Edits to a helical minibinder against a Bacillaceae VOC family protein

The binder covered a stretch of β-strands on a VOC family protein from Bacillaceae, where aromatic side chains lay among mostly acidic neighbours. A model that predicts structures supplied every structure and binding outcome here, and none was measured.

Target sequence: MIKAVLQCTLFVHDQQKAKVFYTEKLGFVVRADEEFSPGWRYVTVSPADDNETVLEFVQAETPEEKSLVGKQADSQVIVMFETDNIEEDFANMKARGIIFHGVPQSVPGGKGVGFEDLYGNKLDIFEPEKRRAYR

Starting binder, 90 residues: SKKKERRRKQLLMIKFSLFRNAERRKERLLQKQRRRRRKAREKGDDKLVKKLIKQDKKELAALIKQIEKVVKKWTKKIEKELEEVDNEED

Predicted complex (target, then binder):
Amino acid sequence: MIKAVLQCTLFVHDQQKAKVFYTEKLGFVVRADEEFSPGWRYVTVSPADDNETVLEFVQAETPEEKSLVGKQADSQVIVMFETDNIEEDFANMKARGIIFHGVPQSVPGGKGVGFEDLYGNKLDIFEPEKRRAYR
Amino acid sequence: SKKKERRRKQLLMIKFSLFRNAERRKERLLQKQRRRRRKAREKGDDKLVKKLIKQDKKELAALIKQIEKVVKKWTKKIEKELEEVDNEED
């Protein structure tokens, strides 16, 4: 039985710059950073060190891969991140220089706001609405 | 422990990534070589095509040798770290 998504790929122009952006601007942690030889590096990050899913920054080398940097999902959001306090995260991330596409808004299912990373990848943070107590 | 199991999984993912990325490095070189030969054929430069075929074989053999050396070194290193994790106190 398939049990989890372990890893997803973001093509990047520079693995070091992507690592710095996601750790310093988004507050993510490094899950792996191994340089097997010059130019052969495995870099993964996630919001927390106990998350099941990591993002791998894969160095774009071919013309085709380079054309995908920032455009893997075309016009769509490529990753949605969960938060338990969207207003606090918005304020902190904006203070660190993150470019948001508006402000946190009420939407069906909770609250959301879009932003972009260093390459223009479209990302969301989403605060799910809490369970209602049943009678 | 959950920390110990998490570290073990991380090491296994690094090991798998090493093999997967080795395959990707070979494929990238093959694509580059095919593109160069195709461009030479489109120009009708038969001498260049022959030269590139010979160069491409040498370049690929050198890459494979480099990859084998790196994979062997790092597989041994990762296996040692896995053994150390398995032997740690909980």

The binder's first helix ran across target F36, W40 and Y42, reaching target D50 at one end and target E64 and E65 at the other. Its second helix also met target F36 and W40. Each design was made from the best one so far, called the template. Residues belong to the binder unless marked as the target's.

Design 1 made Q10→D/S17→A/N21→Q/Q66→H. In the first helix, Q10 had grazed target R31, S17 had rested on target Y42 and N21 on target W40. In the second, Q66 had just reached target S37. The edits were predicted to strengthen binding, and this design became the template. D10 formed a salt bridge with target R31, A17 stayed against target Y42, Q21 hydrogen-bonded to target W40 and E56, and H66 to target S37. Better polar pairing probably helped, although no single edit could be credited.

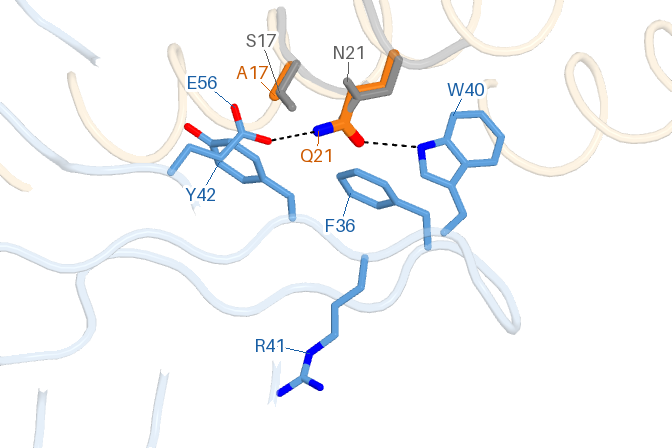
N21→Q and S17→A near target W40, Y42 and E56, with old side chains in gray, new ones in orange and target residues in blue. Only one of the repeated predictions is pictured each time, with dashes for its possible hydrogen bonds; only those that persist from model to model count as bonds in the text.

Design 2 made R24→Q/R25→L/D90→N. In the template, R24 and the terminal D90 had no lasting partner, while R25 lay against target W40 and hydrogen-bonded to the backbone of target G39. Computed binding went up, and these edits were carried into the template. L25 kept the tryptophan contact, and R28 regained a backbone hydrogen bond to target Q59, lost in design 1, while giving up a salt bridge to target E61. Leucine may have suited the ring better than a flexible, charged arginine, but its effect was not isolated.

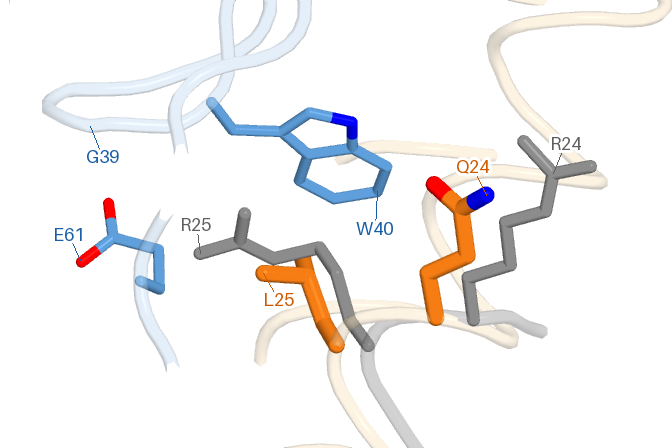
R25→L and R24→Q beside target G39, W40 and E61.

Design 3 tried I14→F/L18→F/L25→F/R35→Q. I14 had nestled among target A32, E34, F36 and Y42, L18 had spanned target F36 and W40, L25 had met target W40, and R35 had paired with target E64. The set was predicted to weaken binding greatly. F14 touched only target Y42 and F18 only target F36. F25 stayed on target W40, and Q35 had no partner. The rigid rings probably fitted poorly where branched side chains had sat.

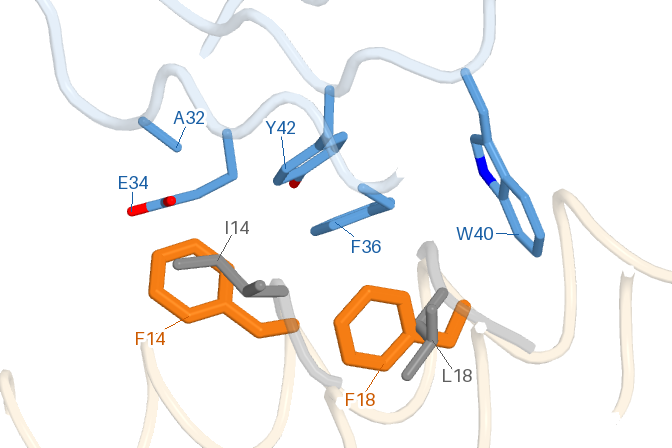
I14→F and L18→F with target A32, E34, F36, W40 and Y42.

Design 4 carried R34→K/R35→Y/E81→R. Of the old residues, only R35 had a steady contact, its salt bridge to target E64. Computed binding stayed about level, and the template was kept. That bridge disappeared, while R81 paired with target E34 and K9 with target E52. Either the lost bridge mattered little or the new ones offset it.

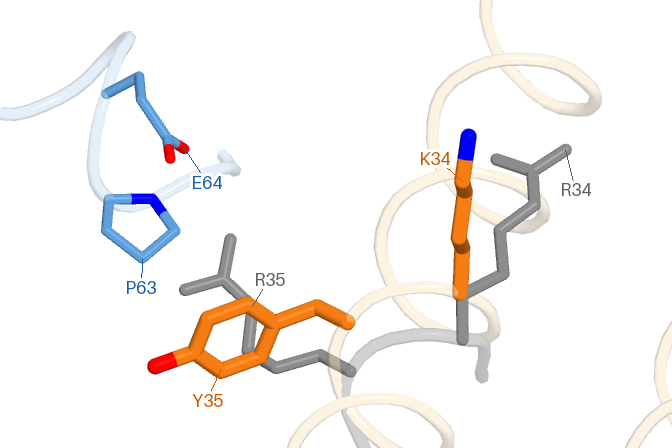
R35→Y and R34→K near target P63 and E64.

Design 5 introduced D10→M/M13→F/R20→L/Q21→N. D10 and R20 had formed salt bridges with target R31 and E56 respectively, M13 had touched target L6, and Q21 had hydrogen-bonded to target W40 and E56. Computed binding fell sharply. M10 still lay against target R31 and F13 reached target L6 and Q7, but those salt bridges and hydrogen bonds were gone. Nonpolar contact apparently could not replace them, and asparagine was probably too short to bond as glutamine had.

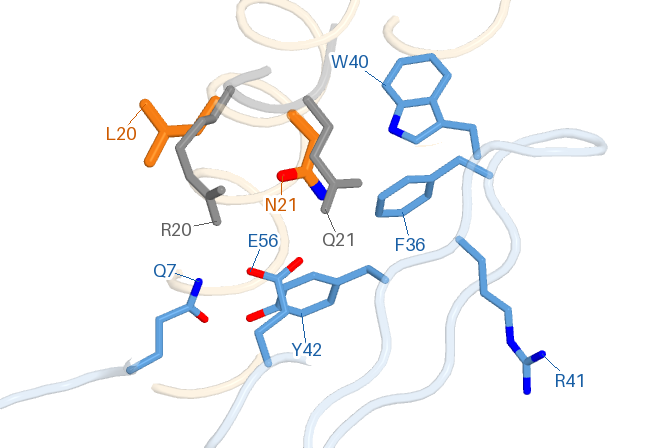
Q21→N and R20→L with target Q7, W40, Y42 and E56.

Design 6 combined I14→L/A22→G/R28→T/R35→H. I14 had reached target A32 and its neighbours, and A22 had sat against target W40. R28 had engaged target Q59, E61 and E65, and R35 target E64. The combination was predicted to be deleterious. L14 lost target A32, G22 and T28 made only glancing contacts, H35 made no steady one, and Q21 came away from target Y42. Any of these losses could have contributed, as could glycine's tendency to loosen a helix.

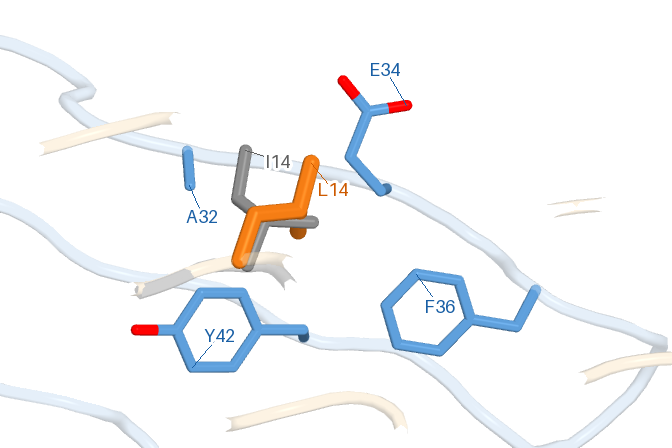
I14→L among target A32, E34, F36 and Y42.

Design 7 made R6→H/A17→L/H66→Y, at positions that had contacted target D50, Y42 and S37 respectively. It was predicted to diminish binding severely. Each new residue kept its partner, and L17 also reached target Q7. Nearby, however, I14 lost target E34, R20 lost target E56 and Q21 lost target Y42. One plausible reading is that the larger residue at 17 wedged the helix away from the strands.

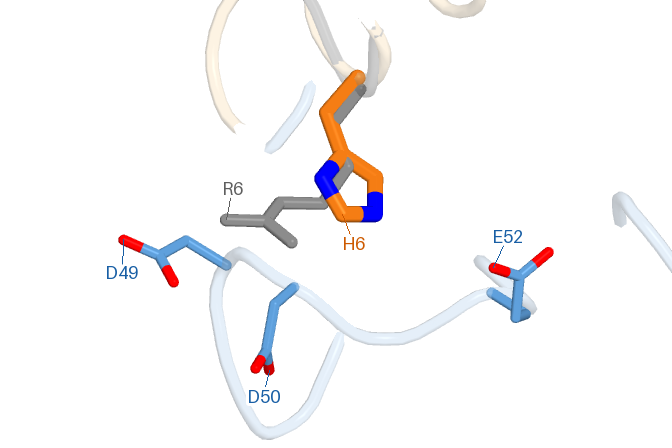
R6→H near target D49, D50 and E52.

Design 8 tried D10→E/I14→M/A22→P/L25→F. D10 had paired with target R31, I14 had filled its site beside target F36, and A22 and L25 had met target W40. Computed binding went down. E10 kept the salt bridge, and P22 and F25 still touched the tryptophan, but M14 lost target A32 and F36. R20 also parted from target E56, and I67 from target W40. Proline may have distorted the helix, adding to a poorer fit at 14.

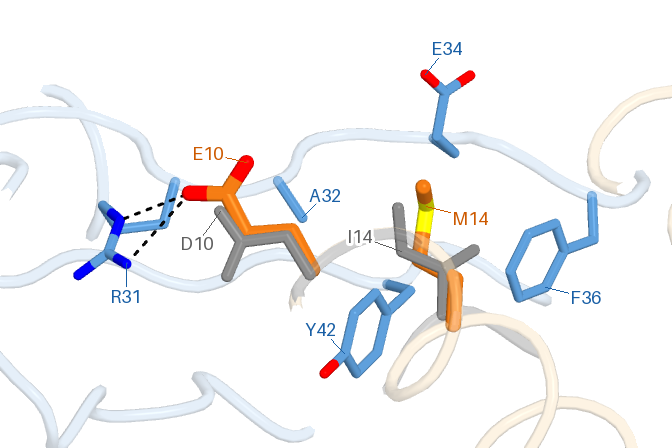
I14→M and D10→E with target R31, A32, E34, F36 and Y42.

Design 9 edited both helices with L18→F/R20→T/I67→F/W74→M. L18 had touched target F36 and W40, R20 target E56, and I67 target W40. W74 had covered target E34 and F36, hydrogen-bonding to the latter's backbone. The edits were predicted to weaken binding. Both phenylalanines kept their aromatic partners, but T20 lost the salt bridge and M74 retained only its packing against target F36. New bridges from K3 and K77 to target D49 and E34 seemingly did not repay the polar losses.

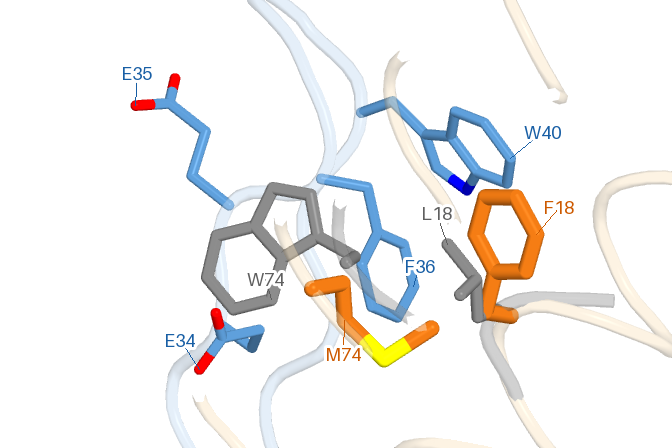
L18→F and W74→M beside target E34, F36 and W40.

Design 10 carried I14→L/E81→R/E89→P. I14 had contacted target A32, E34, F36 and Y42, whereas neither glutamate had a steady partner. The result was predicted to be neutral, and the template stayed. L14 again lost only target A32, and the other new residues made no lasting contact. Leucine therefore seemed tolerable here, which pointed to the other edits in design 6.

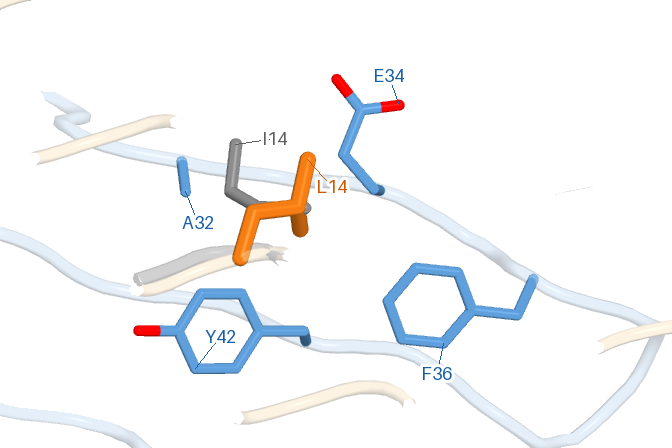
I14→L with target A32, E34, F36 and Y42 around it.

Design 11 introduced R6→N/L18→I/L25→M. R6 had lain along target D50, L18 against target F36 and W40, and L25 against target W40. Computed binding declined. N6 only brushed target D49 and D50, while I18 and M25 kept their partners. Removing a positive charge beside the acidic loop may have been costly, though altered side-chain shape at 18 or 25 could also have mattered.

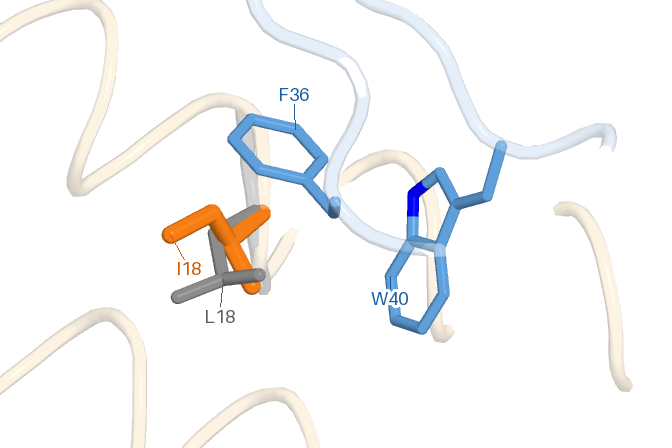
L18→I next to target F36 and W40.

Design 12 made K3→A/F16→A/R28→T. K3 and F16 had no stable contacts, but R28 had hydrogen-bonded to the backbone of target Q59, touched target E61 and paired with target E65. Computed binding was essentially unchanged, and the edits were not kept. T28 merely skimmed target E61 and T62, and neither alanine found a partner. The arginine apparently contributed less than its contacts suggested.

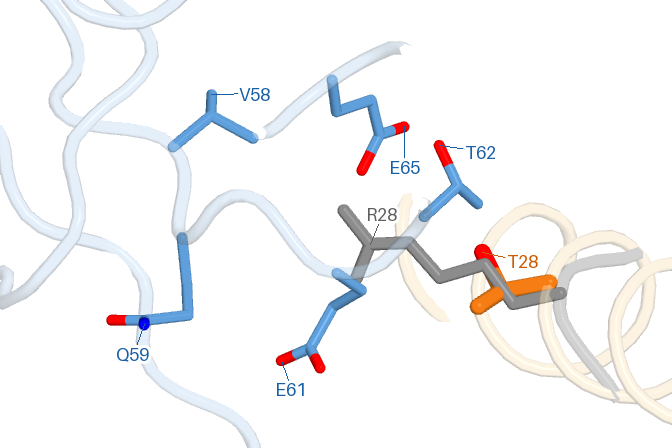
R28→T near target Q59, E61, T62 and E65.

Design 13 combined I14→L/A22→G/R28→S. I14 had reached into the site at target A32, A22 had met target W40, and R28 had engaged target Q59, E61 and E65. This was predicted to diminish binding. L14 lost target A32, G22 hardly reached target W40, S28 had no steady partner, and Q21 lost target Y42. Since leucine at 14 and a short residue at 28 had been tolerated separately, glycine was the likeliest cause, here and in design 6.

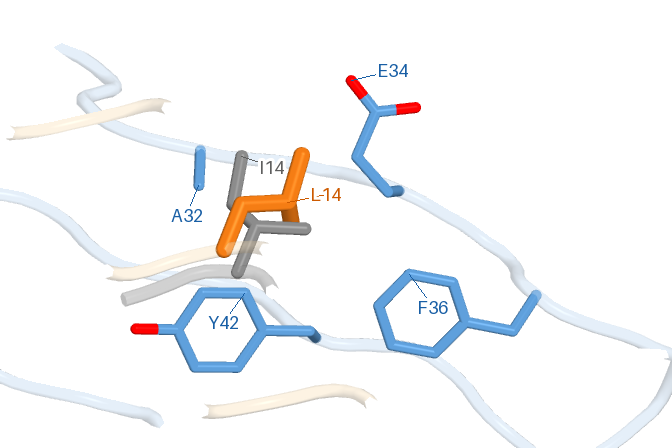
I14→L beside target A32, E34, F36 and Y42.

Design 14 tried K9→P/I14→F/A22→G. K9 had grazed target L6, I14 had sat among target A32, E34, F36 and Y42, and A22 had touched target W40. The set was predicted to be strongly deleterious. P9 had no partner, F14 lost target A32 and G22 scarcely met the tryptophan. R20 lost target E56, and R7 came close to the like-charged target R31. Two helix-weakening residues and a bulky ring probably disturbed how the helix sat.

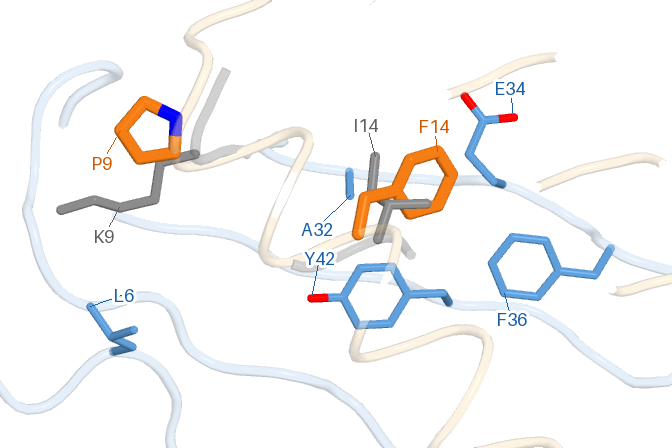
I14→F and K9→P with target L6, A32, F36 and Y42.

Design 15 carried L18→F/R20→D/Q21→R/V70→L. L18 and V70 had each contacted target F36 and W40, while R20 and Q21 had shared target E56. Computed binding dropped steeply. F18 and L70 both lost target W40, and D20 had no partner. R21 formed a salt bridge to target E56 and touched target W40 and V58, but lacked glutamine's hydrogen bond to the tryptophan. R28, R35 and H66 also lost polar contacts. Crowding, together with an aspartate near the acidic surface, may have shifted the binder.

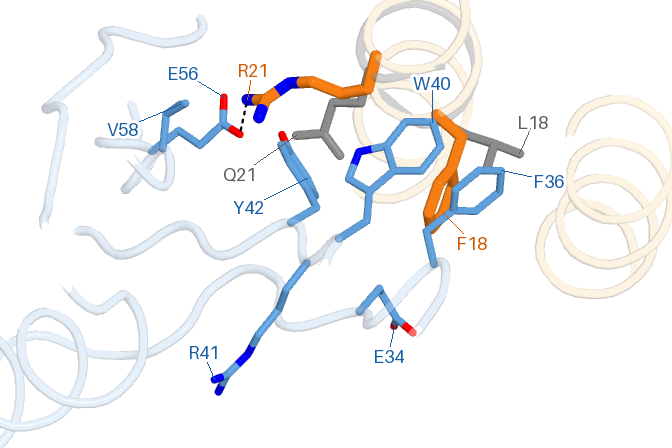
Q21→R and L18→F with target F36, W40, E56 and V58.

Design 16 made R6→L/L18→F/R35→K. R6 had touched target D50, L18 target F36 and W40, and R35 target E64. Binding was predicted to weaken. The new leucine still met target D50, but F18 lost target W40, K35 formed no bridge, and Q21 lost target Y42. Every design with phenylalanine at 18 or without arginine at 6 had lower computed binding, so both were suspects, though neither was tested alone.

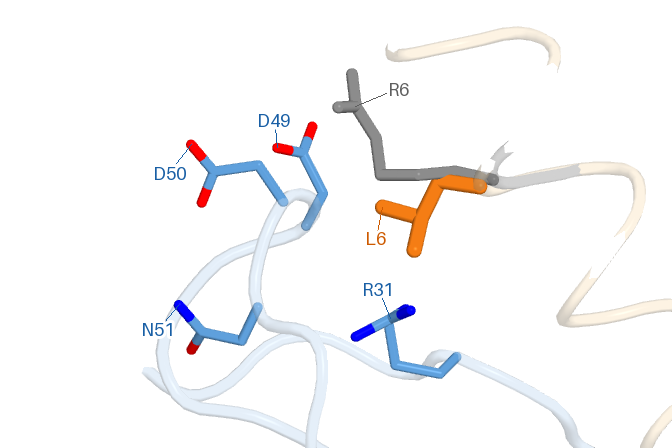
R6→L near target R31, D49, D50 and N51.

The best design overall was design 2, which carried Q10→D/S17→A/N21→Q/R24→Q/R25→L/Q66→H/D90→N. Together these edits were predicted to boost binding over the start, and the interface was modelled with confidence.

Final binder: SKKKERRRKDLLMIKFALFRQAEQLKERLLQKQRRRRRKAREKGDDKLVKKLIKQDKKELAALIKHIEKVVKKWTKKIEKELEEVDNEEN

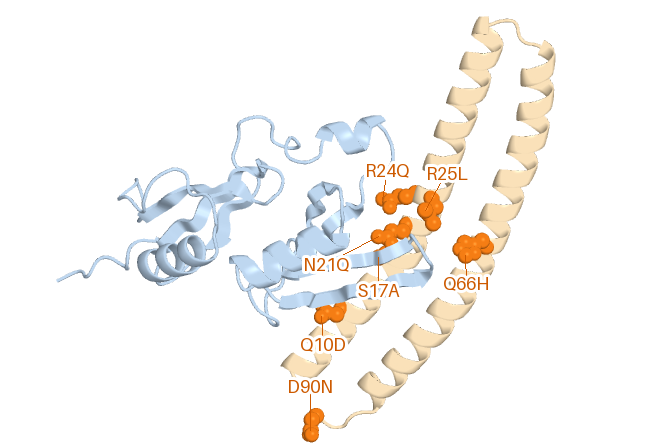
The whole final complex, with the target in pale blue, the binder in pale orange and side chains that differ from the start as orange spheres.

The predictions favored aliphatic side chains of modest size over target F36, W40 and Y42: isoleucine or leucine at 14, leucine at 18 and 25, and alanine at 17 and 22, supported by I67, V70 and W74 from the second helix. Around this core they favored an acid at 10 for target R31, arginine at 20 for target E56, glutamine at 21 for target W40 and E56, histidine at 66 for target S37, and arginine at 6 beside target D50. The outlying arginines at 28 and 35 appeared more replaceable. Because edits always came in groups, these preferences remained inferences. The predictions disfavored designs with phenylalanine at 14 or 18, extra bulk at 17, glycine or proline within the first helix, or a broken salt bridge between R20 and target E56.